# Side-chain replacements in a nanobody against translation initiation factor IF-1

The target was bacterial translation initiation factor IF-1.

Target sequence: MAKEESFKFKAKVIDCLPGANFKVKLEDNGAIVNGVISGKIRKNNIKILMDDLVEIEISPYDLSKGRITFRYK

Starting nanobody, numbered sequentially: QVQLQESGGGLVQAGGSLRLSCAASGSISSDYIAGWYRQAPGKEREFVAAIFSGGLTLYADSVKGRFTISRDNAKNTVYLQMNSLKPEDTAVYYCAVTLLDGTGRGYWGQGTQVTVSS

Predicted starting complex, target first:
Amino acid sequence: MAKEESFKFKAKVIDCLPGANFKVKLEDNGAIVNGVISGKIRKNNIKILMDDLVEIEISPYDLSKGRITFRYK
Amino acid sequence: QVQLQESGGGLVQAGGSLRLSCAASGSISSDYIAGWYRQAPGKEREFVAAIFSGGLTLYADSVKGRFTISRDNAKNTVYLQMNSLKPEDTAVYYCAVTLLDGTGRGYWGQGTQVTVSS
Repeated sequence: MAKEESFKFKAKVIDCLPGANFKVKLEDNGAIVNGVISGKIRKNNIKILMDDLVEIEISPYDLSKGRITFRYK
Repeated sequence: QVQLQESGGGLVQAGGSLRLSCAASGSISSDYIAGWYRQAPGKEREFVAAIFSGGLTLYADSVKGRFTISRDNAKNTVYLQMNSLKPEDTAVYYCAVTLLDGTGRGYWGQGTQVTVSS
């Protein structure tokens, strides 16, 4: 049976770091997570900026960073 | 540096309960995720439950409703309350902590055996 591999959170970008790395603050609990853009974000030339609201995926098998998969308007 | 020590494992009959503890040595000044993982013989390690330092909890579908993760800030300890145990819960249970400070540093305990007899 397939298992859920990741958890999805809505988050706000609070810092833009070199190499398309970001610090984001989860809306649900205020936790700060390091995020990197997904290939989908890069392929579509979507820029992630300060204060953007994004979706970040966090795998319980790799909690060191999340993957930004979507930018909300 | 943080070191994690699990305790509370043992042999229990199906339907029974156990509470696992994960004590951390040292101070954690950043936000973090603490979690429990398990590995049965011949199987890959799988996620059980996690708790963010802010209180948000996550559970694998296989344990939802039966297991509860919690923490005691004063004791620097994370707990896993396991109720309605089944033989398929038999595994070595590992505590893990991942720092949410941009470094991604993670720490693992050595594991505690849980055996559920039918």

All structures and binding outcomes described here were computed, and none was measured.

## Thr98 to Ser, Leu100 to Gln, Gly102 to Asp

With threonine 98 to serine, leucine 100 to glutamine and glycine 102 to aspartate, the modelled complex seemed more loosely bound. In the parent, these binder CDR3 residues only grazed target Ala31 through Asn34, Leu63 and Ser64. The more polar variant could not be placed reliably, so contacts could not explain the loss. The starting design remained the parent.

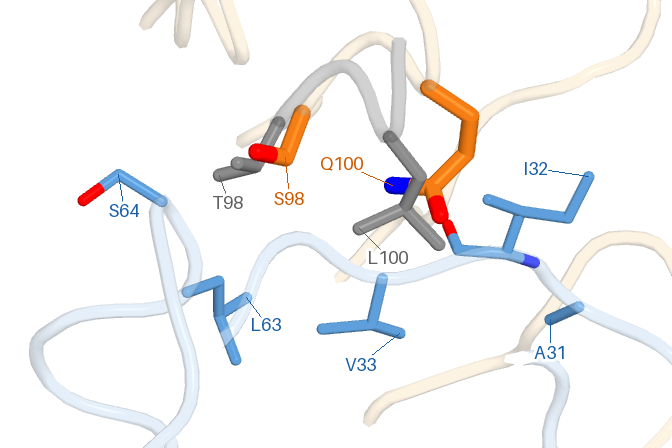
Binder Gln100 and Ser98 on the parent's pose near target Ile32, Val33 and Leu63, with old side chains gray, new ones orange and target residues blue. Dashes in these pictures mark polar contacts in a single prediction; the text goes by what most predictions agree on, which may be fewer bonds.

## Leu56 to Phe, Thr98 to Ala, Gly106 to Gln

Changing leucine 56 to phenylalanine, threonine 98 to alanine and glycine 106 to glutamine improved predicted target engagement. In CDR2, Phe56 kept leucine's contacts with target Phe9 and Asn29. In CDR3, the smaller Ala98 settled against target Leu63 and Ser64, while Gln106 hydrogen-bonded to their backbone, supplying an amide side chain where glycine had made no lasting contact.

The pose shifted, and the CDR3 backbone gained bonds to target Lys23 and Asn34. Closer seating of this loop may have helped, although no replacement was isolated. This variant became the parent.

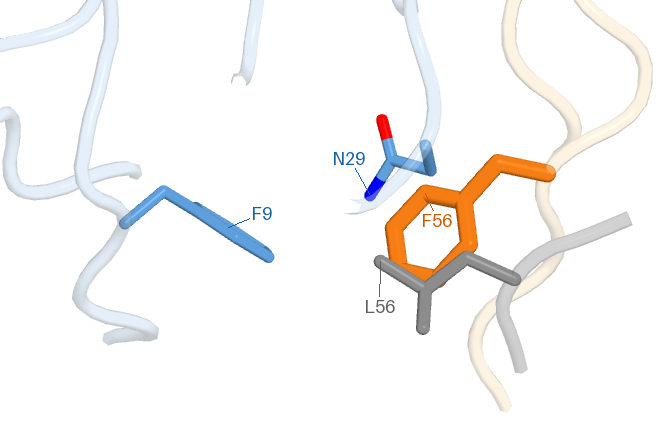
Leucine 56 to phenylalanine beside target Phe9 and Asn29.

## Phe52 to Met, Arg105 to Thr

The binder with phenylalanine 52 to methionine and arginine 105 to threonine was a weaker predicted hit than the parent. The Phe52 ring in CDR2 had rested on target Ala31 and Val33, whereas flexible methionine reached target Phe9 and Leu26 in a shifted pose. Thr105 lacked arginine's faint contact with target Ser64, and CDR3 lost hydrogen bonds to target Leu63 and Ser64. The parent was kept.

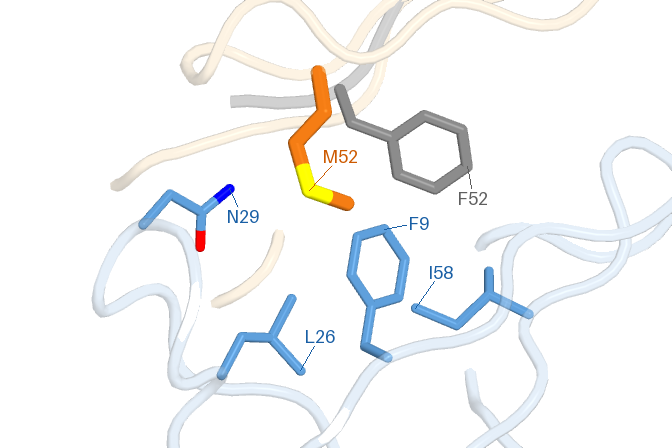
Phenylalanine 52 to methionine near target Phe9 and Leu26, with the parent overlaid on the new pose.

## Ala34 to Val, Leu58 to Tyr, Leu99 to Val

The computed verdict on alanine 34 to valine, leucine 58 to tyrosine and leucine 99 to valine was greatly reduced binding. Ala34 in CDR1 had skimmed target Leu63, Leu58 in CDR2 had lain against target Phe7, and the Leu99 backbone had bonded to target Asn34. No reliable pose emerged to explain the loss, and the variant was dropped.

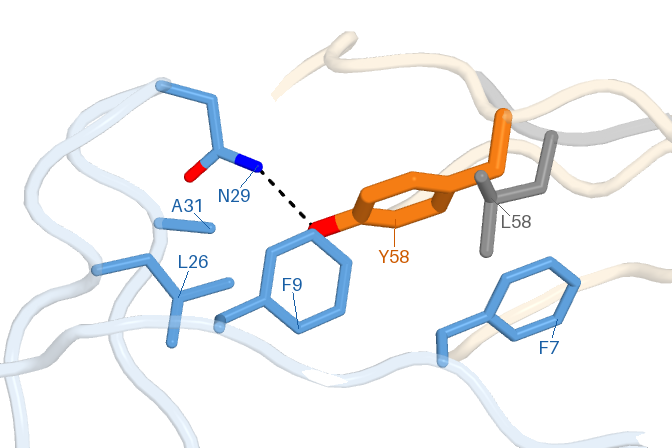
Leucine 58 to tyrosine near target Phe7 and Phe9.

## Asp101 to Asn, Gly102 to Trp

Taking on aspartate 101 to asparagine and glycine 102 to tryptophan was predicted to leave binding about unchanged. The large indole lay against target Leu17 and Pro18, and a backbone bond to target Asn34 passed from binder Leu99 to Asn101. The added nonpolar contact brought no evident net benefit, so the parent stood.

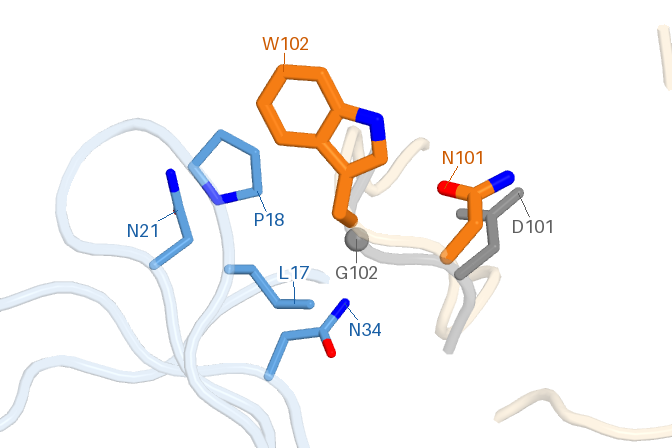
Replacements Trp102 and Asn101 near target Leu17, Pro18 and Asn34.

## Ile33 to Leu, Leu99 to Met

The isoleucine 33 to leucine and leucine 99 to methionine variant was expected to bind worse. Ile33 in CDR1 had pressed against target Leu63, which leucine only brushed, suggesting that side-chain branching mattered. Met99 preserved the backbone bond to target Asn34, but binder Gly104 lost its bond to target Ser64. Neither replacement was kept.

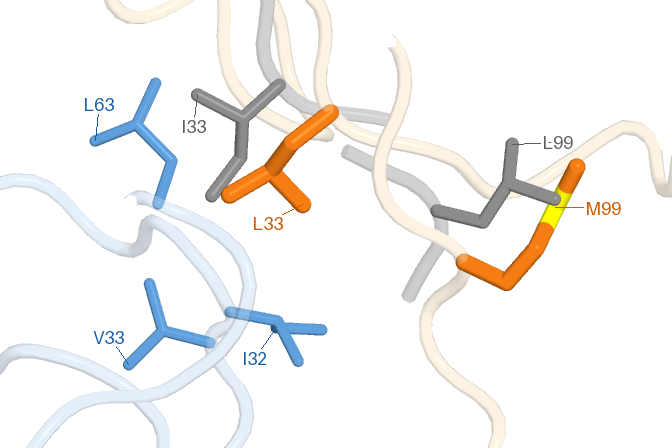
Replacements Leu33 and Met99 near target Ile32, Val33 and Leu63.

## Gly35 to Ala, Phe56 to Val, Gly102 to Ser

With glycine 35 to alanine, phenylalanine 56 to valine and glycine 102 to serine, the modelled complex seemed less tightly bound. The shorter Val56 reached target Phe9 but no longer Asn29, while Ala35 in CDR1 and Ser102 stayed marginal. CDR3 gained a bond to target Asn34 but lost bonds to target Lys23, Leu63 and Ser64. The parent was retained.

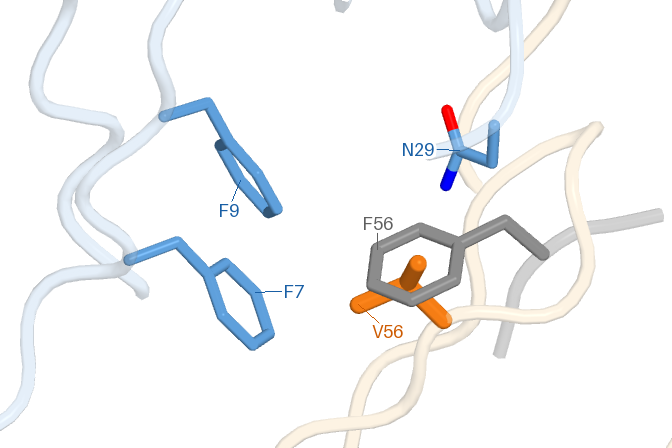
Phenylalanine 56 to valine near target Phe7, Phe9 and Asn29.

## Phe56 to Leu, Ala98 to Thr, Leu100 to Ile

Changing phenylalanine 56 to leucine, alanine 98 to threonine and leucine 100 to isoleucine reduced predicted engagement. All three kept their packing partners, yet position 100 lost its backbone bond to target Lys23, and CDR3 bonds to target Leu63 and Ser64 also disappeared. Branching close to the backbone at 98 and 100 may have disturbed the loop. The variant was set aside.

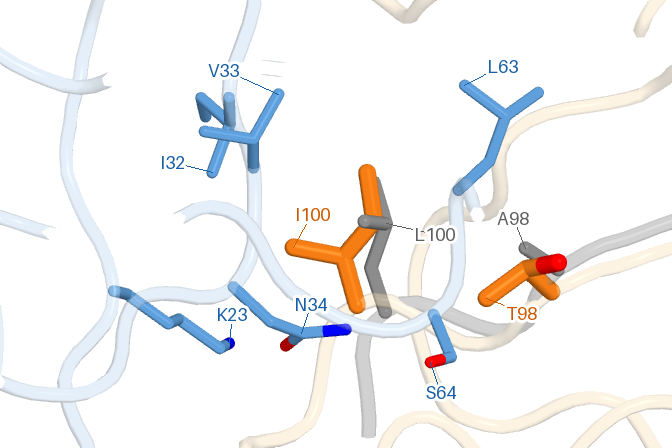
Replacements Ile100 and Thr98 near target Lys23, Ile32 and Leu63.

## Ala34 to Val, Leu58 to Ile

The binder with alanine 34 to valine and leucine 58 to isoleucine was a weaker hit in the prediction. Ile58 still met target Phe7, but Val34 lost alanine's light touch on target Leu63. The pose shifted, removing packing between binder Tyr37 and target Tyr61, and between binder Phe52 and target Val33. Valine's bulk may have acted indirectly. The parent stayed.

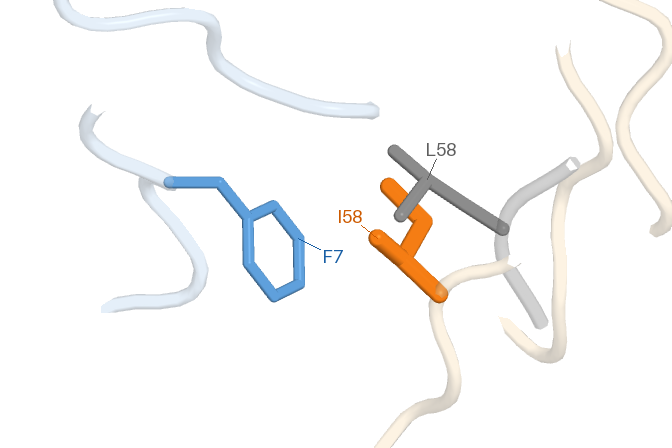
Leucine 58 to isoleucine beside target Phe7.

## Leu100 to Tyr, Gly104 to Arg

For leucine 100 to tyrosine and glycine 104 to arginine, the computed verdict was reduced binding. Tyr100 hydrogen-bonded to the backbone of target Leu63, Arg104 bonded to target Asn21, and binder Asp31 formed a salt bridge with target Lys23. These gains apparently did not offset the loss of existing CDR3 bonds to target Lys23, Asn34 and Ser64. Both replacements were dropped.

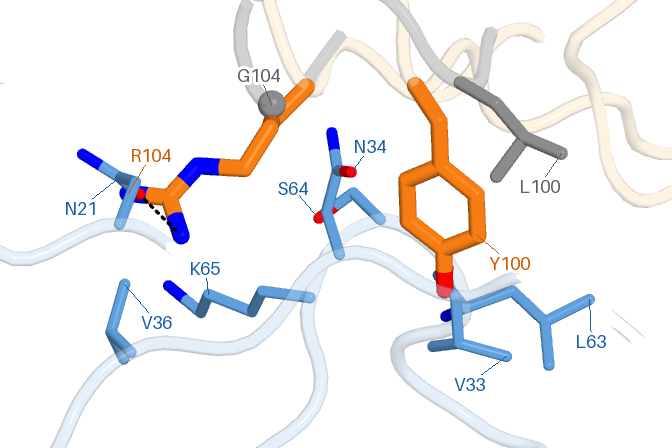
Replacements Tyr100 and Arg104 near target Asn21, Asn34, Leu63 and Ser64.

## Ala98 to Tyr, Gly104 to Asn

Adopting alanine 98 to tyrosine and glycine 104 to asparagine produced essentially no change in predicted binding. Tyr98 spread across target Asp62, Leu63 and Ser64, showing room for a ring. Position 104 exchanged its bond to target Ser64 for one to target Asn34, but Gln106 lost its bonds to the target backbone. Gains and losses may have cancelled, and the parent was kept.

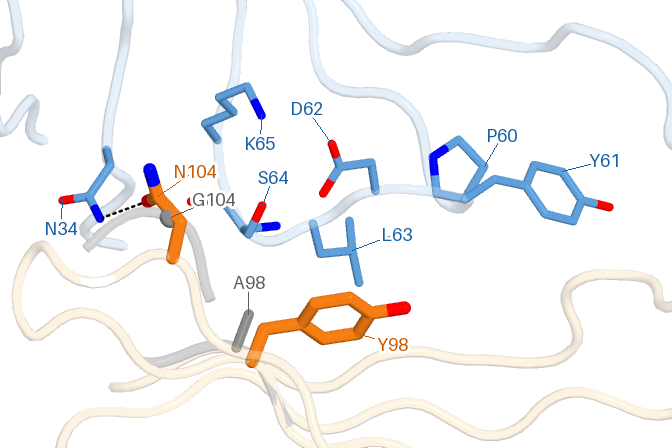
Replacements Tyr98 and Asn104 near target Asn34, Asp62, Leu63 and Ser64.

## Ser53 to Thr, Gly102 to Asn

The serine 53 to threonine and glycine 102 to asparagine variant was expected to bind better. Ser53 in CDR2 had hardly met target Ile32, whereas threonine hydrogen-bonded to its backbone, perhaps because the added methyl group oriented the hydroxyl. Asn102 made no persistent contact, and the backbone bond to target Asn34 moved from binder Leu99 to Asp101. Both replacements were carried forward.

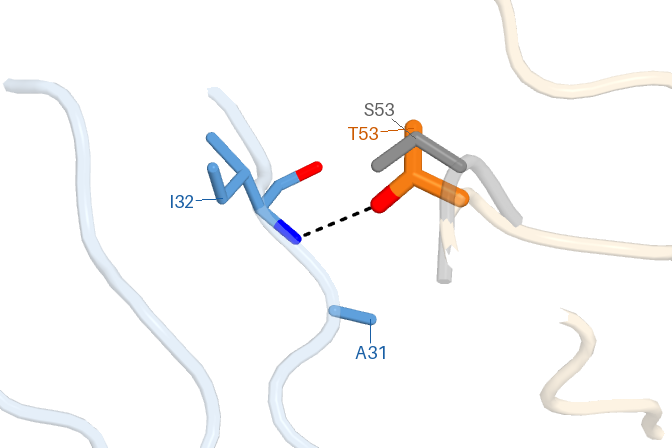
Serine 53 to threonine beside target Ala31 and Ile32.

## Phe52 to Arg, Ala98 to Gly

With phenylalanine 52 to arginine and alanine 98 to glycine, the modelled complex seemed far more loosely bound. In a different pose, Arg52 left target Ala31 and Val33 for target Phe7 and Phe9 and a salt bridge with target Asp28. Gly98, lacking a methyl group, only grazed target Leu63. The charge pair apparently could not replace the original nonpolar fit, and the parent stood.

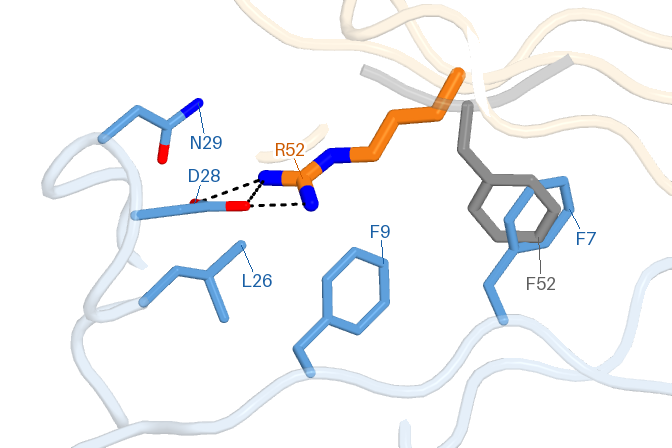
Phenylalanine 52 to arginine near target Phe7, Phe9 and Asp28, with the parent overlaid on the new pose.

## Thr53 to Pro, Phe56 to Tyr

Changing threonine 53 to proline and phenylalanine 56 to tyrosine sharply reduced predicted engagement. Proline, which has no hydrogen-bond donor and constrains the backbone, lost the bond to target Ile32. Tyr56 still lay against target Phe9 and Asn29, making proline the likelier cause, although it was not tested alone. Neither was retained.

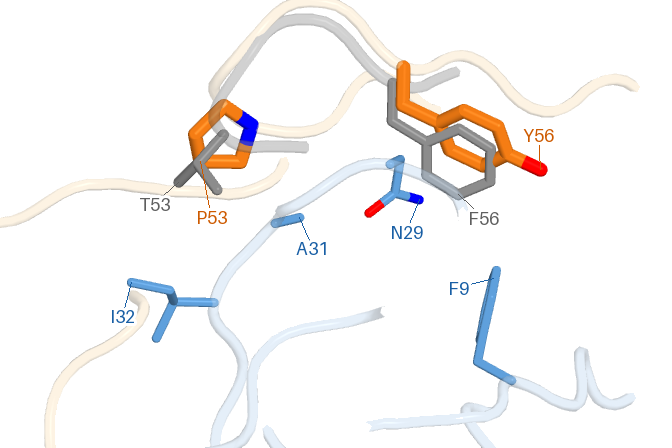
Replacements Tyr56 and Pro53 near target Phe9, Asn29 and Ile32.

## Ala50 to Leu, Arg105 to Pro

The binder with alanine 50 to leucine and arginine 105 to proline was a stronger predicted hit. Ala50 in CDR2 had scarcely reached target Leu63, while leucine packed against both it and target Pro60, plausibly filling a hydrophobic gap. Position 105 had no stable contact before or after, though proline may have stiffened CDR3.

Binder Asn102 took over the backbone bond to target Asn34, and Gln106 gained packing on target Leu63. Leu58 lost contact with target Phe9, as did Gly104 its bond to target Ser64. This variant became the parent.

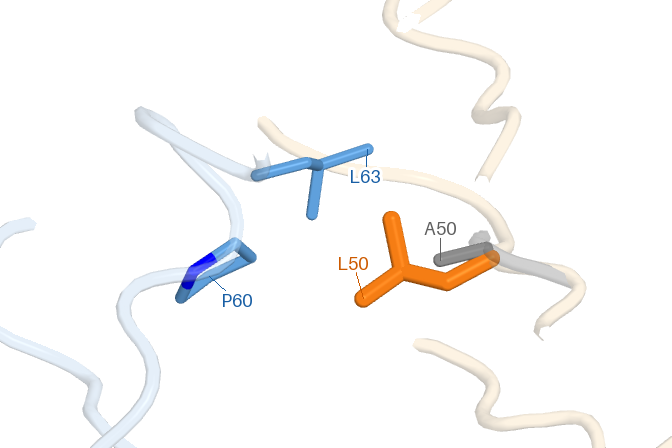
Alanine 50 to leucine beside target Pro60 and Leu63.

## Ser29 to Gly, Leu58 to Ile

The computed verdict on serine 29 to glycine and leucine 58 to isoleucine was improved binding. Position 29 in CDR1 made no lasting contact in either form, and Ile58 met target Phe7 as leucine had, so the contacts did not explain the gain. The result suggested that Val34 caused the earlier loss alongside Ile58, although the parents differed. Both replacements were kept.

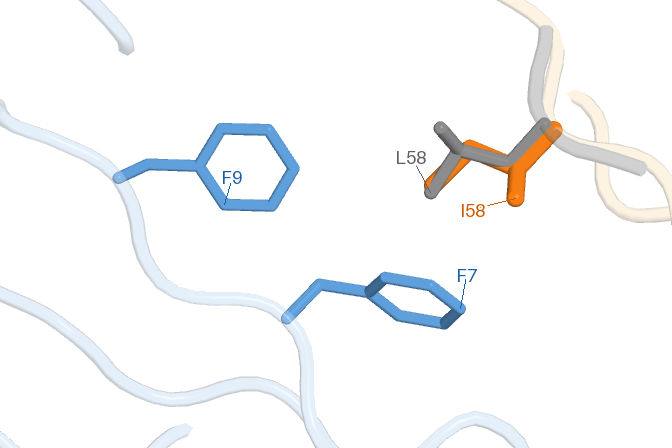
Leucine 58 to isoleucine near target Phe7 and Phe9.

## Thr53 to Ile, Leu100 to Ile

Taking on threonine 53 to isoleucine and leucine 100 to isoleucine led to a large predicted loss of binding. Ile53, branched like threonine but without its hydroxyl, lost the bond to target Ile32. Ile100 packed more broadly but again lacked the backbone bond to target Lys23, and Gln106 lost a bond to target Tyr61. Extra packing seemed a poor exchange for these hydrogen bonds, and the parent was retained.

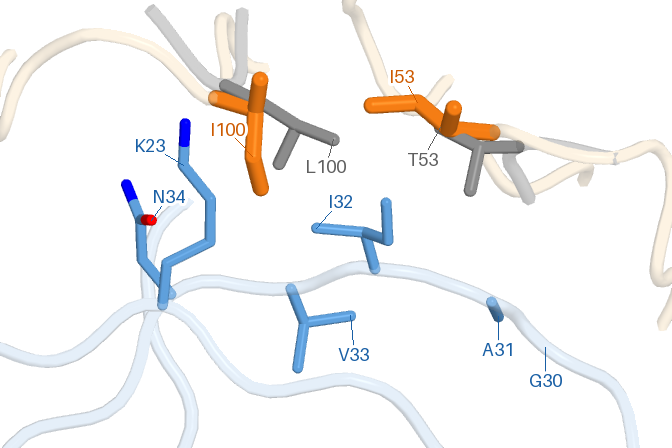
Replacements Ile100 and Ile53 near target Lys23, Ile32 and Asn34.

## The final design and the target's preferences

The best design carried Gly29, Leu50, Thr53, Phe56, Ile58, Ala98, Asn102, Pro105 and Gln106. It was predicted to bind far better than the start, with a confidently modelled interface.

Final sequence: QVQLQESGGGLVQAGGSLRLSCAASGSIGSDYIAGWYRQAPGKEREFVALIFTGGFTIYADSVKGRFTISRDNAKNTVYLQMNSLKPEDTAVYYCAVALLDNTGPQYWGQGTQVTVSS

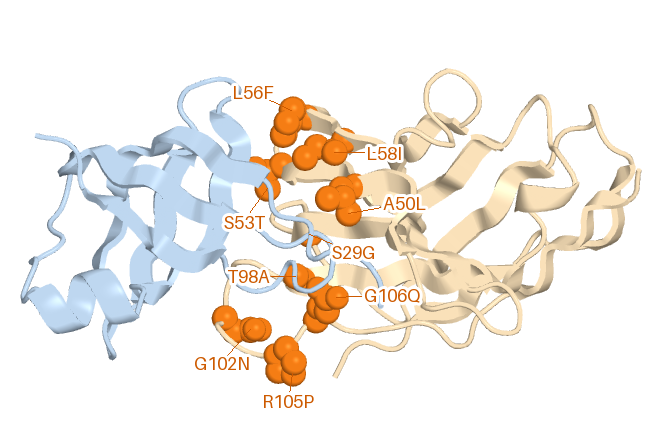
The final complex, with the target pale blue, the binder pale orange and side chains that differ from the start as orange spheres.

The predictions favored nonpolar coverage of three target patches. Target Pro60, Tyr61 and Leu63 were met by the binder's framework aromatics Tyr37 and Phe47 and its aliphatic Ile33, Leu50 and Ala98. Target Phe7 and Phe9 suited aliphatic Ile58 and aromatic Phe56 on the binder, while target Ala31 and Val33 suited the ring of binder Phe52.

They also favored hydrogen bonds involving backbone atoms: a threonine hydroxyl at binder position 53 for target Ile32, a glutamine amide at 106 for target Tyr61 and Leu63, and a CDR3 shape that presented the backbone of Leu100 and Asn102 to target Lys23 and Asn34.

The predictions disfavored variants that removed the binder's ring at 52 or hydroxyl at 53, replaced Leu100, or put valine at 34. Larger CDR3 side chains often added contacts without predicted benefit. Because replacements always came in groups, these preferences for individual positions remained inferences.